The binder covered a patch of a thioredoxin fold domain-containing protein from Traorella massiliensis, where a helical face and neighboring loops presented a mixture of nonpolar, hydroxyl-bearing and acidic side chains.

Target sequence: MKKLILGLCMSLALFGCSSQPSYDRSTDMGTIHTLSLDEVLERMENGETFMFAFTMESCHNCEDFKENILSDYIRDHGFEFNEVVLDNEKDPQSVYDFVAEHPNPADQIPEGYSETDVLTPTFYFVKDGEVEDIFVGANLTEKQFDEYIQKYQLDKVEEQE

Starting minibinder, 63 residues: NLTEEDVRYIALQEAKEQFDLTEDDEVTITVNEVEEGGQTYYIVFTFINGKLVMIRKFPKKLQ

Here is the predicted structure of the unmutated complex.
């Protein structure tokens, strides 16, 4: 009795009953784009799902992420890495306004800063036009970054032609 | 309370500490006031040679 039930379960276990089916992940090289904040807002208004990061040219932690994580990660994950380089923003008040509307997670804020301070790098993950996750700072690991990419399926294989 | 002059001075000192400024560098600091949750804040934008390098937020009333 019990062994027959277990035998049927063993057949199902051969298909990896332990996990949700993963989506098909692209192993093509990904891309890096610079967006203005206005372009980010337009894509959000259009209901897009994407990620972007606030960066600055003077940001050492931004350089560390790009050198230590992004440069290797992008080679075999076909996703779009977008950055808003704050140096280029003609209306920096709008950058503050964005952060004020999408406050930083309280447990990720460096001492002496608040939920509405503009910090770099800060990573935004947008789903259907809404900011769903925010990660602040240099402590983002490659594993955590990959978990965000998978959560939003940002490297899914698009319909090939 | 912090004044606009206070936050300009703080932002300038932070720029000097974070960047190796020379006499040829032009530093411009813009200060805006905003209201959040019934409190007044200064939003301070620091530019070096016309490029934004820092955005800081300071409460007008120290807590």
């Amino acid at each position: 009795m019990k062994k027959l039930i277990l035998g049927l379960c063993m057949s199902l276990a051969l298909f990896g009953c332990s996990s949700q089916p993963s989506y098909d992940r692209s192993t093509d090289m990904g891309t890096i784009h610079t967006l203005s904040l206005d372009e980010v807002l337009e894509r959000m208004e259009n209901g897009e799902t994407f990620m972007f990061a606030f960066t600055m040219e003077s940001c050492h932690n931004c350089e560390d992420f790009k050198e230590n994580i992004l440069s290797d990660y992008i080679r075999d994950h076909g996703f779009e890495f977008n950055e808003v380089v704050l140096d280029n923003e003609k209306d920096p008040q709008s950058v503050y306004d964005f952060v004020a509307e999408h406050p930083n997670p309280a447990d990720q804020i460096p001492e002496g800063y608040s939920e509405t301070d503009v910090l770099t790098p800060t990573f935004y993950f947008v789903k259907d036009g809404e900011v769903e996750d925010i990660f602040v700072g240099a402590n983002l690991t490659e594993k955590q970054f990959d978990e965000y990419i998978q959560k939003y399926q940002l490297d899914k294989v698009e319909e090939q032609e | 309370n912090l004044t606009e002059e206070d936050v300009r001075y703080i932002a300038l000192q932070e720029a000097k500490e974070q960047f190796d400024l020379t006499e040829d560098d032009e530093v411009t600091i813009t200060v805006n006031e905003v209201e959040e949750g019934g409190q007044t804040y200064y939003i301070v934008f620091t530019f070096i040679n016309g490029k934004l390098v820092m955005i800081r937020k300071f409460p007008k009333k120290l807590q």

The helical part of the patch included target Pro92, Gln93, Val95, Tyr96 and Asp97. One target loop supplied Met56, Glu57 and Ser58, and another ran from Gly112 to Val118. The binder met this surface mainly with three β-strands. All structures and binding outcomes described here were computer predictions, not measurements. Each step made one or two replacements in the best design so far, called the reference, and was compared with it.

## Step 1: p.Ile55Met

The replacement p.Ile55Met, in the binder's third strand, was predicted to weaken binding. Isoleucine had rested against target Val95 and Val118, whereas the methionine variant could not be placed reliably on the target. Methionine is also nonpolar, but longer, more flexible and unbranched, which suggested that hydrophobicity alone was not enough here. The starting design remained the reference.

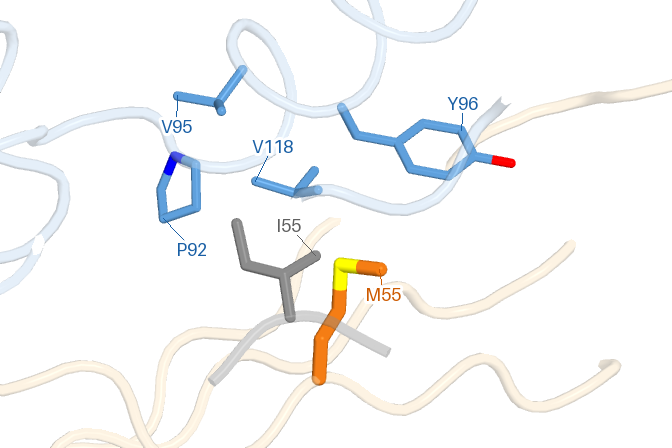
Binder p.Ile55Met beside target Pro92, Val95, Tyr96 and Val118, with the old side chain in gray, the new one in orange and target residues in blue. Throughout, dashed lines are the polar contacts of just the one model drawn; the text counts only contacts that most of the models share.

## Step 2: p.Val53Phe

In the same strand, p.Val53Phe left predicted binding essentially unchanged. Valine had only grazed target Met56 and Ser58, and the larger ring settled against Met56. Elsewhere, binder Phe47 gained packing with target Pro92, and binder Ile55 with Pro92 and Tyr96, but binder Asn32 lost its hydrogen bond to target Gln93 and binder Val34 its packing with Tyr96. Gains and losses may have canceled, and the replacement was not kept.

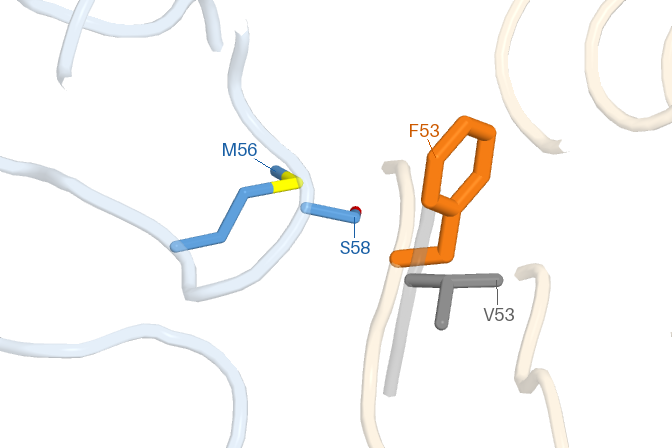
Binder p.Val53Phe with target Met56 and Ser58.

## Step 3: p.Phe19Gln and p.Glu36Thr

Combining p.Phe19Gln in a binder loop with p.Glu36Thr in the first strand was disfavored by the calculation. The phenylalanine had lain against target Ser58, and the glutamate had hydrogen-bonded to target Tyr96 and Thr116. No dependable arrangement of the new complex emerged. Loss of the ring, the shorter reach of threonine or both could have been responsible, and neither replacement was retained.

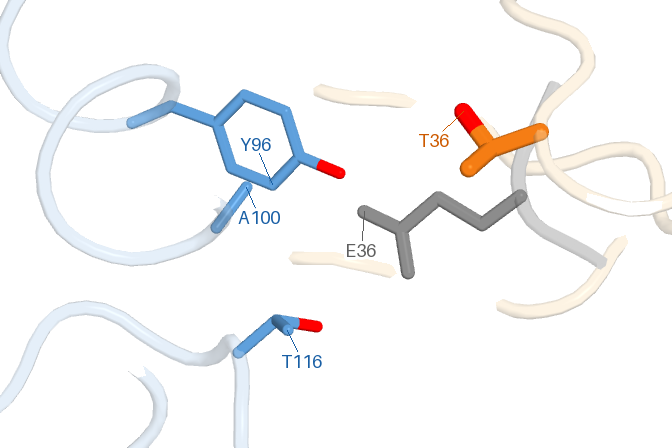
Binder p.Glu36Thr with target Tyr96, Ala100 and Thr116, the variant superimposed on the earlier design's pose.

## Step 4: p.Lys57Ile

The third-strand replacement p.Lys57Ile was predicted to impair binding. Lysine had formed a hydrogen bond with target Thr116 and a backbone hydrogen bond with target Asp117. The variant's position on the target was uncertain, but an isoleucine side chain cannot form hydrogen bonds and probably suited this polar loop poorly. The reference stood.

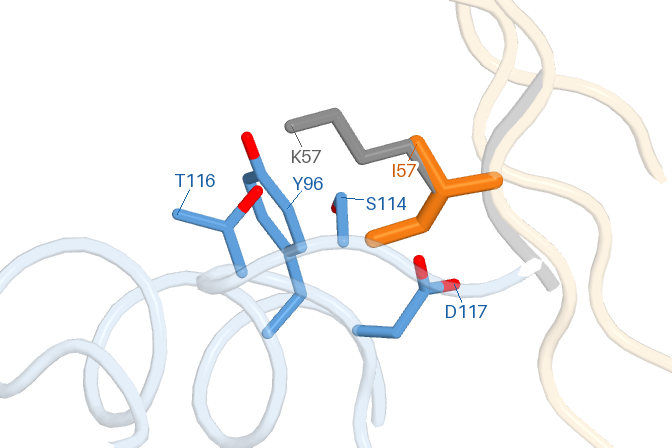
Binder p.Lys57Ile with target Tyr96, Ser114, Thr116 and Asp117, the variant overlaid on the earlier design's pose.

## Step 5: p.Leu52Pro

With p.Leu52Pro, also in the third strand, the design was expected to be a weaker binder. Leucine had made nonpolar contact with target Leu86 and Pro92, and the variant yielded no trustworthy bound structure. Proline lacks an amide hydrogen and restricts the backbone, so it may have distorted the strand as well as removing that contact. Leucine was retained.

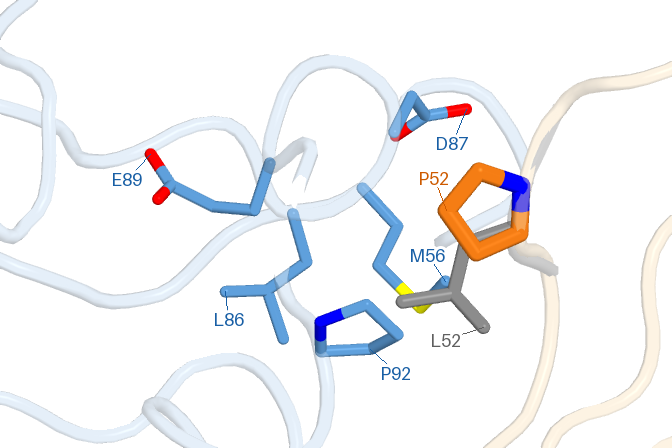
Binder p.Leu52Pro with target Met56, Leu86, Asp87, Glu89 and Pro92, the variant placed in the earlier design's pose.

## Step 6: p.Ile55Val and p.Lys57Ser

Together, the third-strand replacements p.Ile55Val and p.Lys57Ser were predicted to strengthen binding greatly. Where isoleucine had touched target Val95 and Val118, valine lay against Tyr96 and Val118 and formed a main-chain hydrogen bond with the Val118 backbone. Serine preserved lysine's bonds to target Thr116 and Asp117 and added hydrogen bonds to Ser114 and Asp117.

Other contacts appeared between binder Gln18 and target Tyr113, binder Phe19 and target Met56, and binder Phe45 and target Tyr96. Binder Glu36 lost its bond to Tyr96, and binder Leu52 its contact with target Leu86. The smaller side chains plausibly let the strand fit more closely against the target loop, although their contributions could not be separated here. This design became the reference.

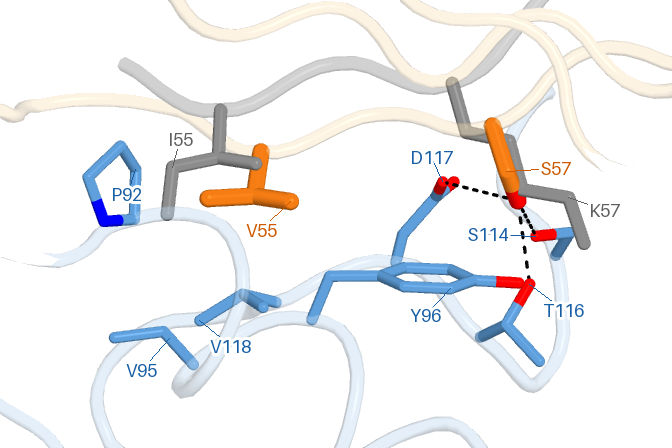
Binder p.Lys57Ser and p.Ile55Val with target Pro92, Val95, Tyr96, Ser114, Thr116, Asp117 and Val118.

## Step 7: p.Ser57Gln

The replacement p.Ser57Gln was predicted to destabilize the complex severely. Glutamine kept the hydrogen bond to target Thr116 and the backbone bond to Asp117, but lost serine's additional bonds to Ser114 and Asp117. The hydrogen bond from binder Gln18 to target Tyr113 also disappeared. Polarity alone seemed insufficient, perhaps because glutamine held its polar group too far from the backbone. Serine stayed.

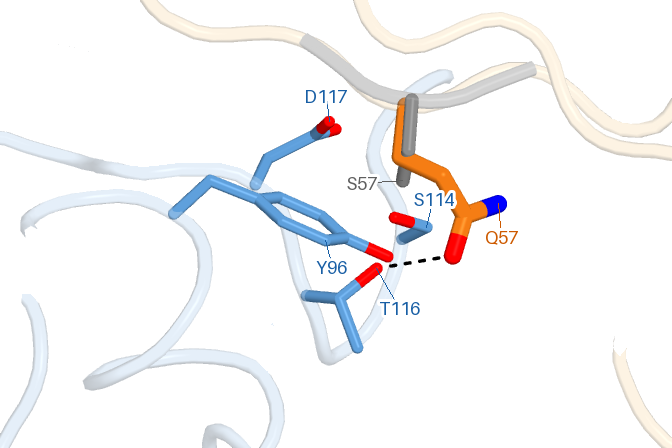
Binder p.Ser57Gln with target Tyr96, Ser114, Thr116 and Asp117.

## Step 8: p.Gln63Asn

At the binder's C-terminus, p.Gln63Asn was disfavored by the calculation. Neither amide made lasting contact with the target, yet the binder shifted and its Gln18 lost the hydrogen bond to target Tyr113. Local contacts did not explain the result, and the replacement was dropped.

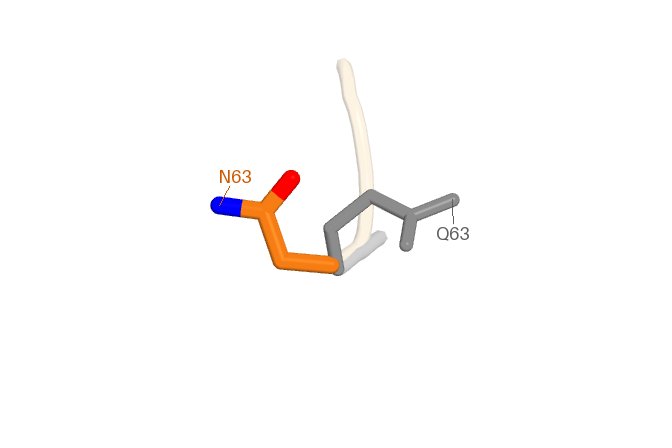
Binder p.Gln63Asn, the old binder superimposed on the new pose, with no target residue near enough to draw.

## Step 9: p.Val34Glu

In the first strand, p.Val34Glu was predicted to improve binding. Valine only brushed target Tyr96 in the reference, whereas glutamate lay against that ring and hydrogen-bonded to target Gln93. Its methylene groups and polar tip apparently suited this helical face well enough to outweigh the nearby negative charge of target Asp97. The replacement joined the reference.

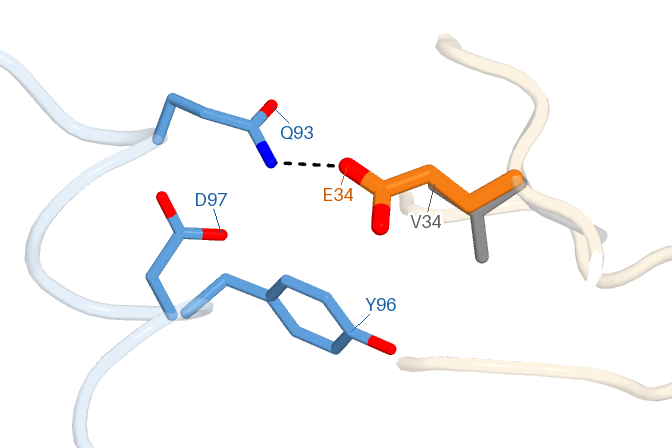
Binder p.Val34Glu with target Gln93, Tyr96 and Asp97.

## Step 10: p.Glu34Ile

The design carrying p.Glu34Ile was expected to be a much weaker binder. Glutamate's contacts with target Gln93 and Tyr96 gave way to packing against target Lys90 as the binder moved, and binder Asn32 also lost its hydrogen bond to Gln93. Removing the like charge near Asp97 did not compensate. As with valine, a branched nonpolar residue seemed less suitable than a longer polar one, and glutamate was kept.

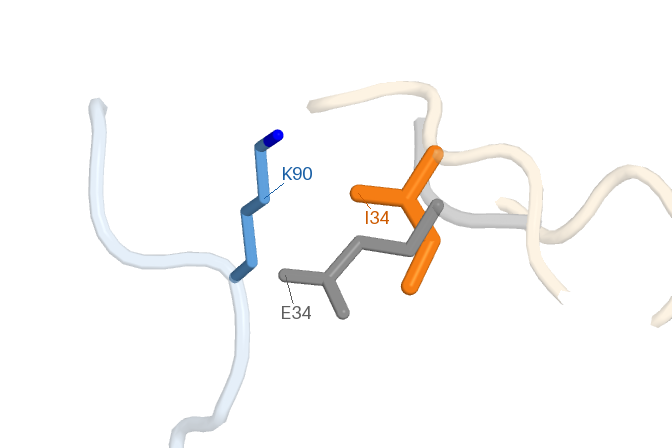
Binder p.Glu34Ile with target Lys90, the old binder overlaid on the new pose.

## Step 11: p.Asn32Arg and p.Val55Ile

Pairing p.Asn32Arg in the first strand with p.Val55Ile in the third was predicted to weaken binding. Arginine scarcely met target Gln93, to which asparagine had hydrogen-bonded. Isoleucine kept valine's contacts, including the backbone bond with target Val118, and added target Val95. However, packing was lost between binder Glu34 and target Tyr96, and between binder Lys51 and target Asp87. Neither replacement could be blamed alone, and both were discarded.

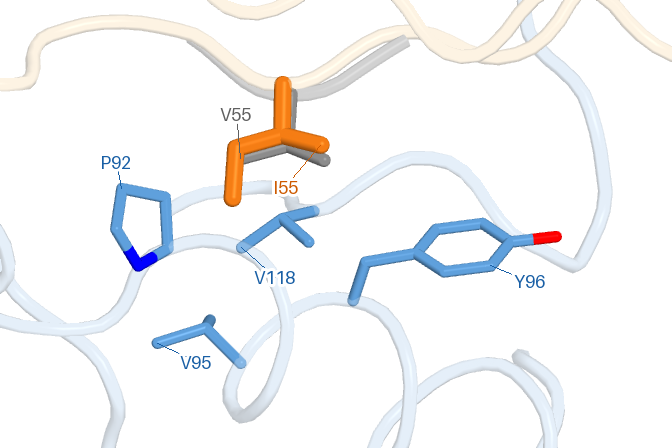
Binder p.Val55Ile with target Pro92, Val95, Tyr96 and Val118.

## Step 12: p.Glu36Arg

The first-strand replacement p.Glu36Arg was predicted to stabilize the complex. The glutamate no longer had a consistent partner on the target, while arginine formed a hydrogen bond with target Tyr96. Its longer reach probably helped, and a positive charge may also have suited this acidic surface, although no salt bridge appeared at this position. The variant became the reference.

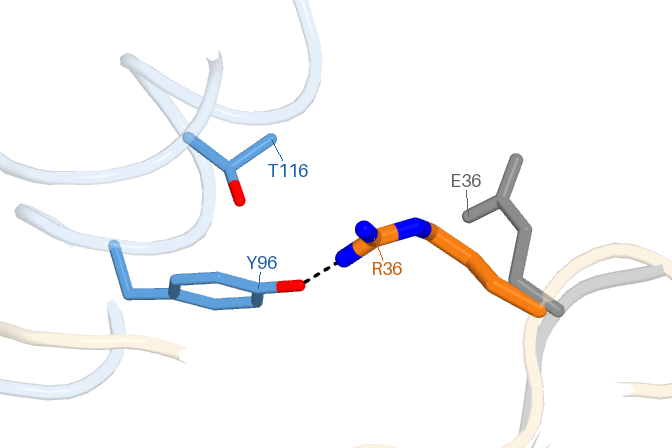
Binder p.Glu36Arg with target Tyr96 and Thr116.

## Step 13: p.Gln18Phe

In the binder's first helix, p.Gln18Phe was neither favored nor disfavored by the calculation. Glutamine made only glancing contact with target Tyr113 in this reference, and phenylalanine did the same. Placing one aromatic ring near another thus produced no substantial packing, and glutamine remained.

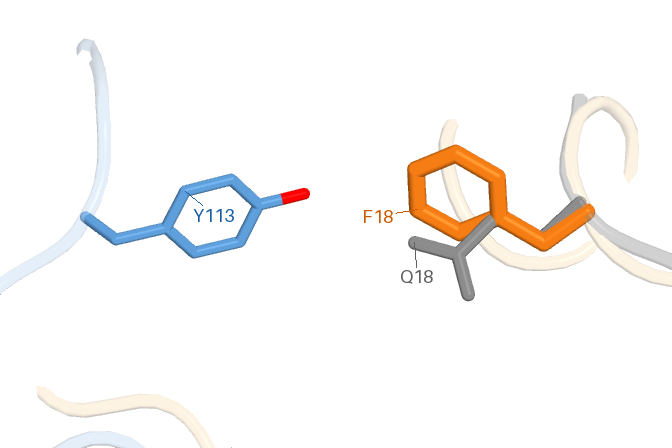
Binder p.Gln18Phe with target Tyr113.

## Step 14: p.Ser57His

In the third strand, p.Ser57His was predicted to impair binding greatly. Histidine both packed against and hydrogen-bonded to target Tyr96 and Thr116, and kept the backbone bond to Asp117, but serine's bond to target Ser114 was lost. Binder Glu34 gained a hydrogen bond to Tyr96 and no longer lay close to target Asp97. These apparent gains did not rescue the design, suggesting that a small hydroxyl group fitted the loop better than a bulky ring. The reference was unchanged.

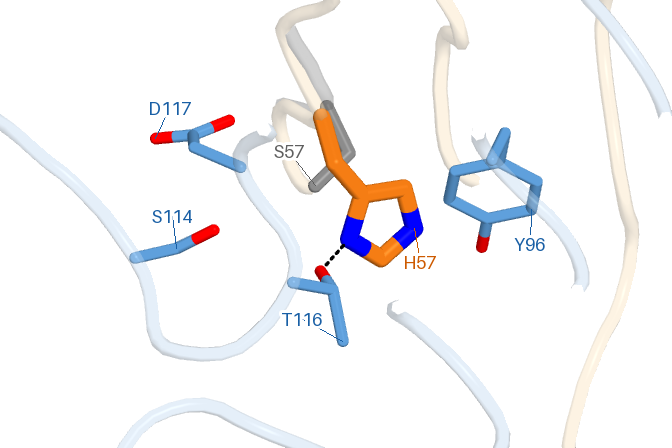
Binder p.Ser57His with target Tyr96, Ser114, Thr116 and Asp117.

## Step 15: p.Gln63Asn

Repeated in a reference that now held Glu34 and Arg36, p.Gln63Asn had no appreciable effect on predicted binding. Again, neither terminal residue engaged the target steadily. The contacts at this position did not account for the difference from step 8, and the replacement was not adopted.

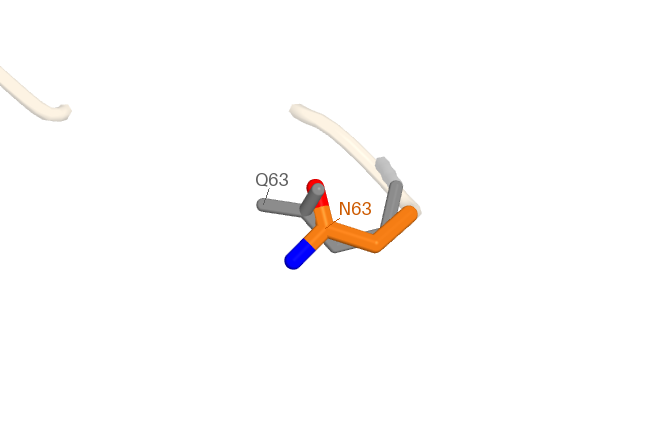
Binder p.Gln63Asn, with no target residue close enough to be shown.

## Step 16: p.Ile43Val and p.Val55Ser

The combination of p.Ile43Val in the second strand and p.Val55Ser in the third was predicted to destabilize the complex. Binder residue 43 still rested against target Tyr96. Serine at 55 retained the backbone bond and packing with target Val118 but lost the contact with Tyr96. Reduced nonpolar cover around that ring was a plausible cause, to which either replacement could have contributed. Neither was kept.

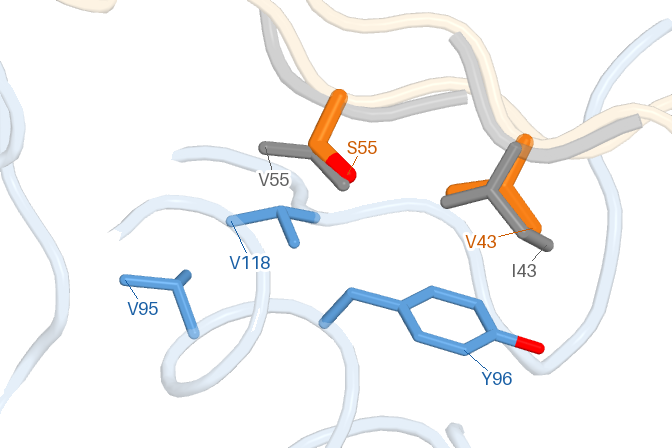
Binder p.Val55Ser and p.Ile43Val with target Val95, Tyr96 and Val118.

## The resulting design and the target's preferences

The best design was the reference established in step 12, carrying p.Val34Glu, p.Glu36Arg, p.Ile55Val and p.Lys57Ser. It was expected to be a much stronger binder than the starting design, and its interface was modelled with confidence.

Final sequence: NLTEEDVRYIALQEAKEQFDLTEDDEVTITVNEEERGGQTYYIVFTFINGKLVMVRSFPKKLQ

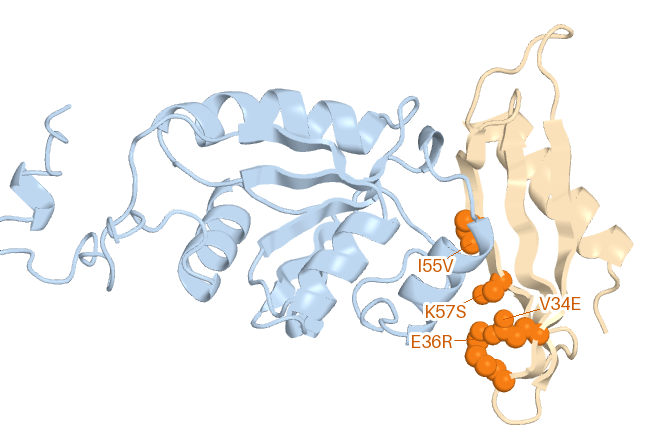
The whole final complex, with the target in pale blue, the binder in pale orange and side chains that differ from the start as orange spheres.

The predictions favored a third strand fitted closely to the target loop from Gly112 to Val118. The clearest preference was for serine at binder position 57, hydrogen-bonded to target Ser114 and Thr116, with a backbone bond to Asp117. A compact nonpolar valine at binder position 55 met target Tyr96 and Val118, although its advantage was seen only in paired replacements. Between them, binder Arg56 bonded to the backbone of target Gly112, lay against Tyr113 and formed a salt bridge with Asp117.

On the helix, the predictions favored surrounding target Tyr96 with nonpolar binder residues (Ile43, Phe45 and Val55) and long polar ones (Glu34 and Arg36). Binder Phe45, Phe47 and Leu52 covered target Pro92, binder Phe19 rested on target Met56 and Ser58, and binder Lys51 paired with target Glu57. Binder positions 45, 47, 51 and 56 were never varied, so their value was inferred from contacts alone.

The calculation disfavored larger or nonpolar residues in place of binder Ser57, isoleucine at 34, methionine at 55 and proline at 52, while aromatic rings at 18 and 53 brought no predicted benefit.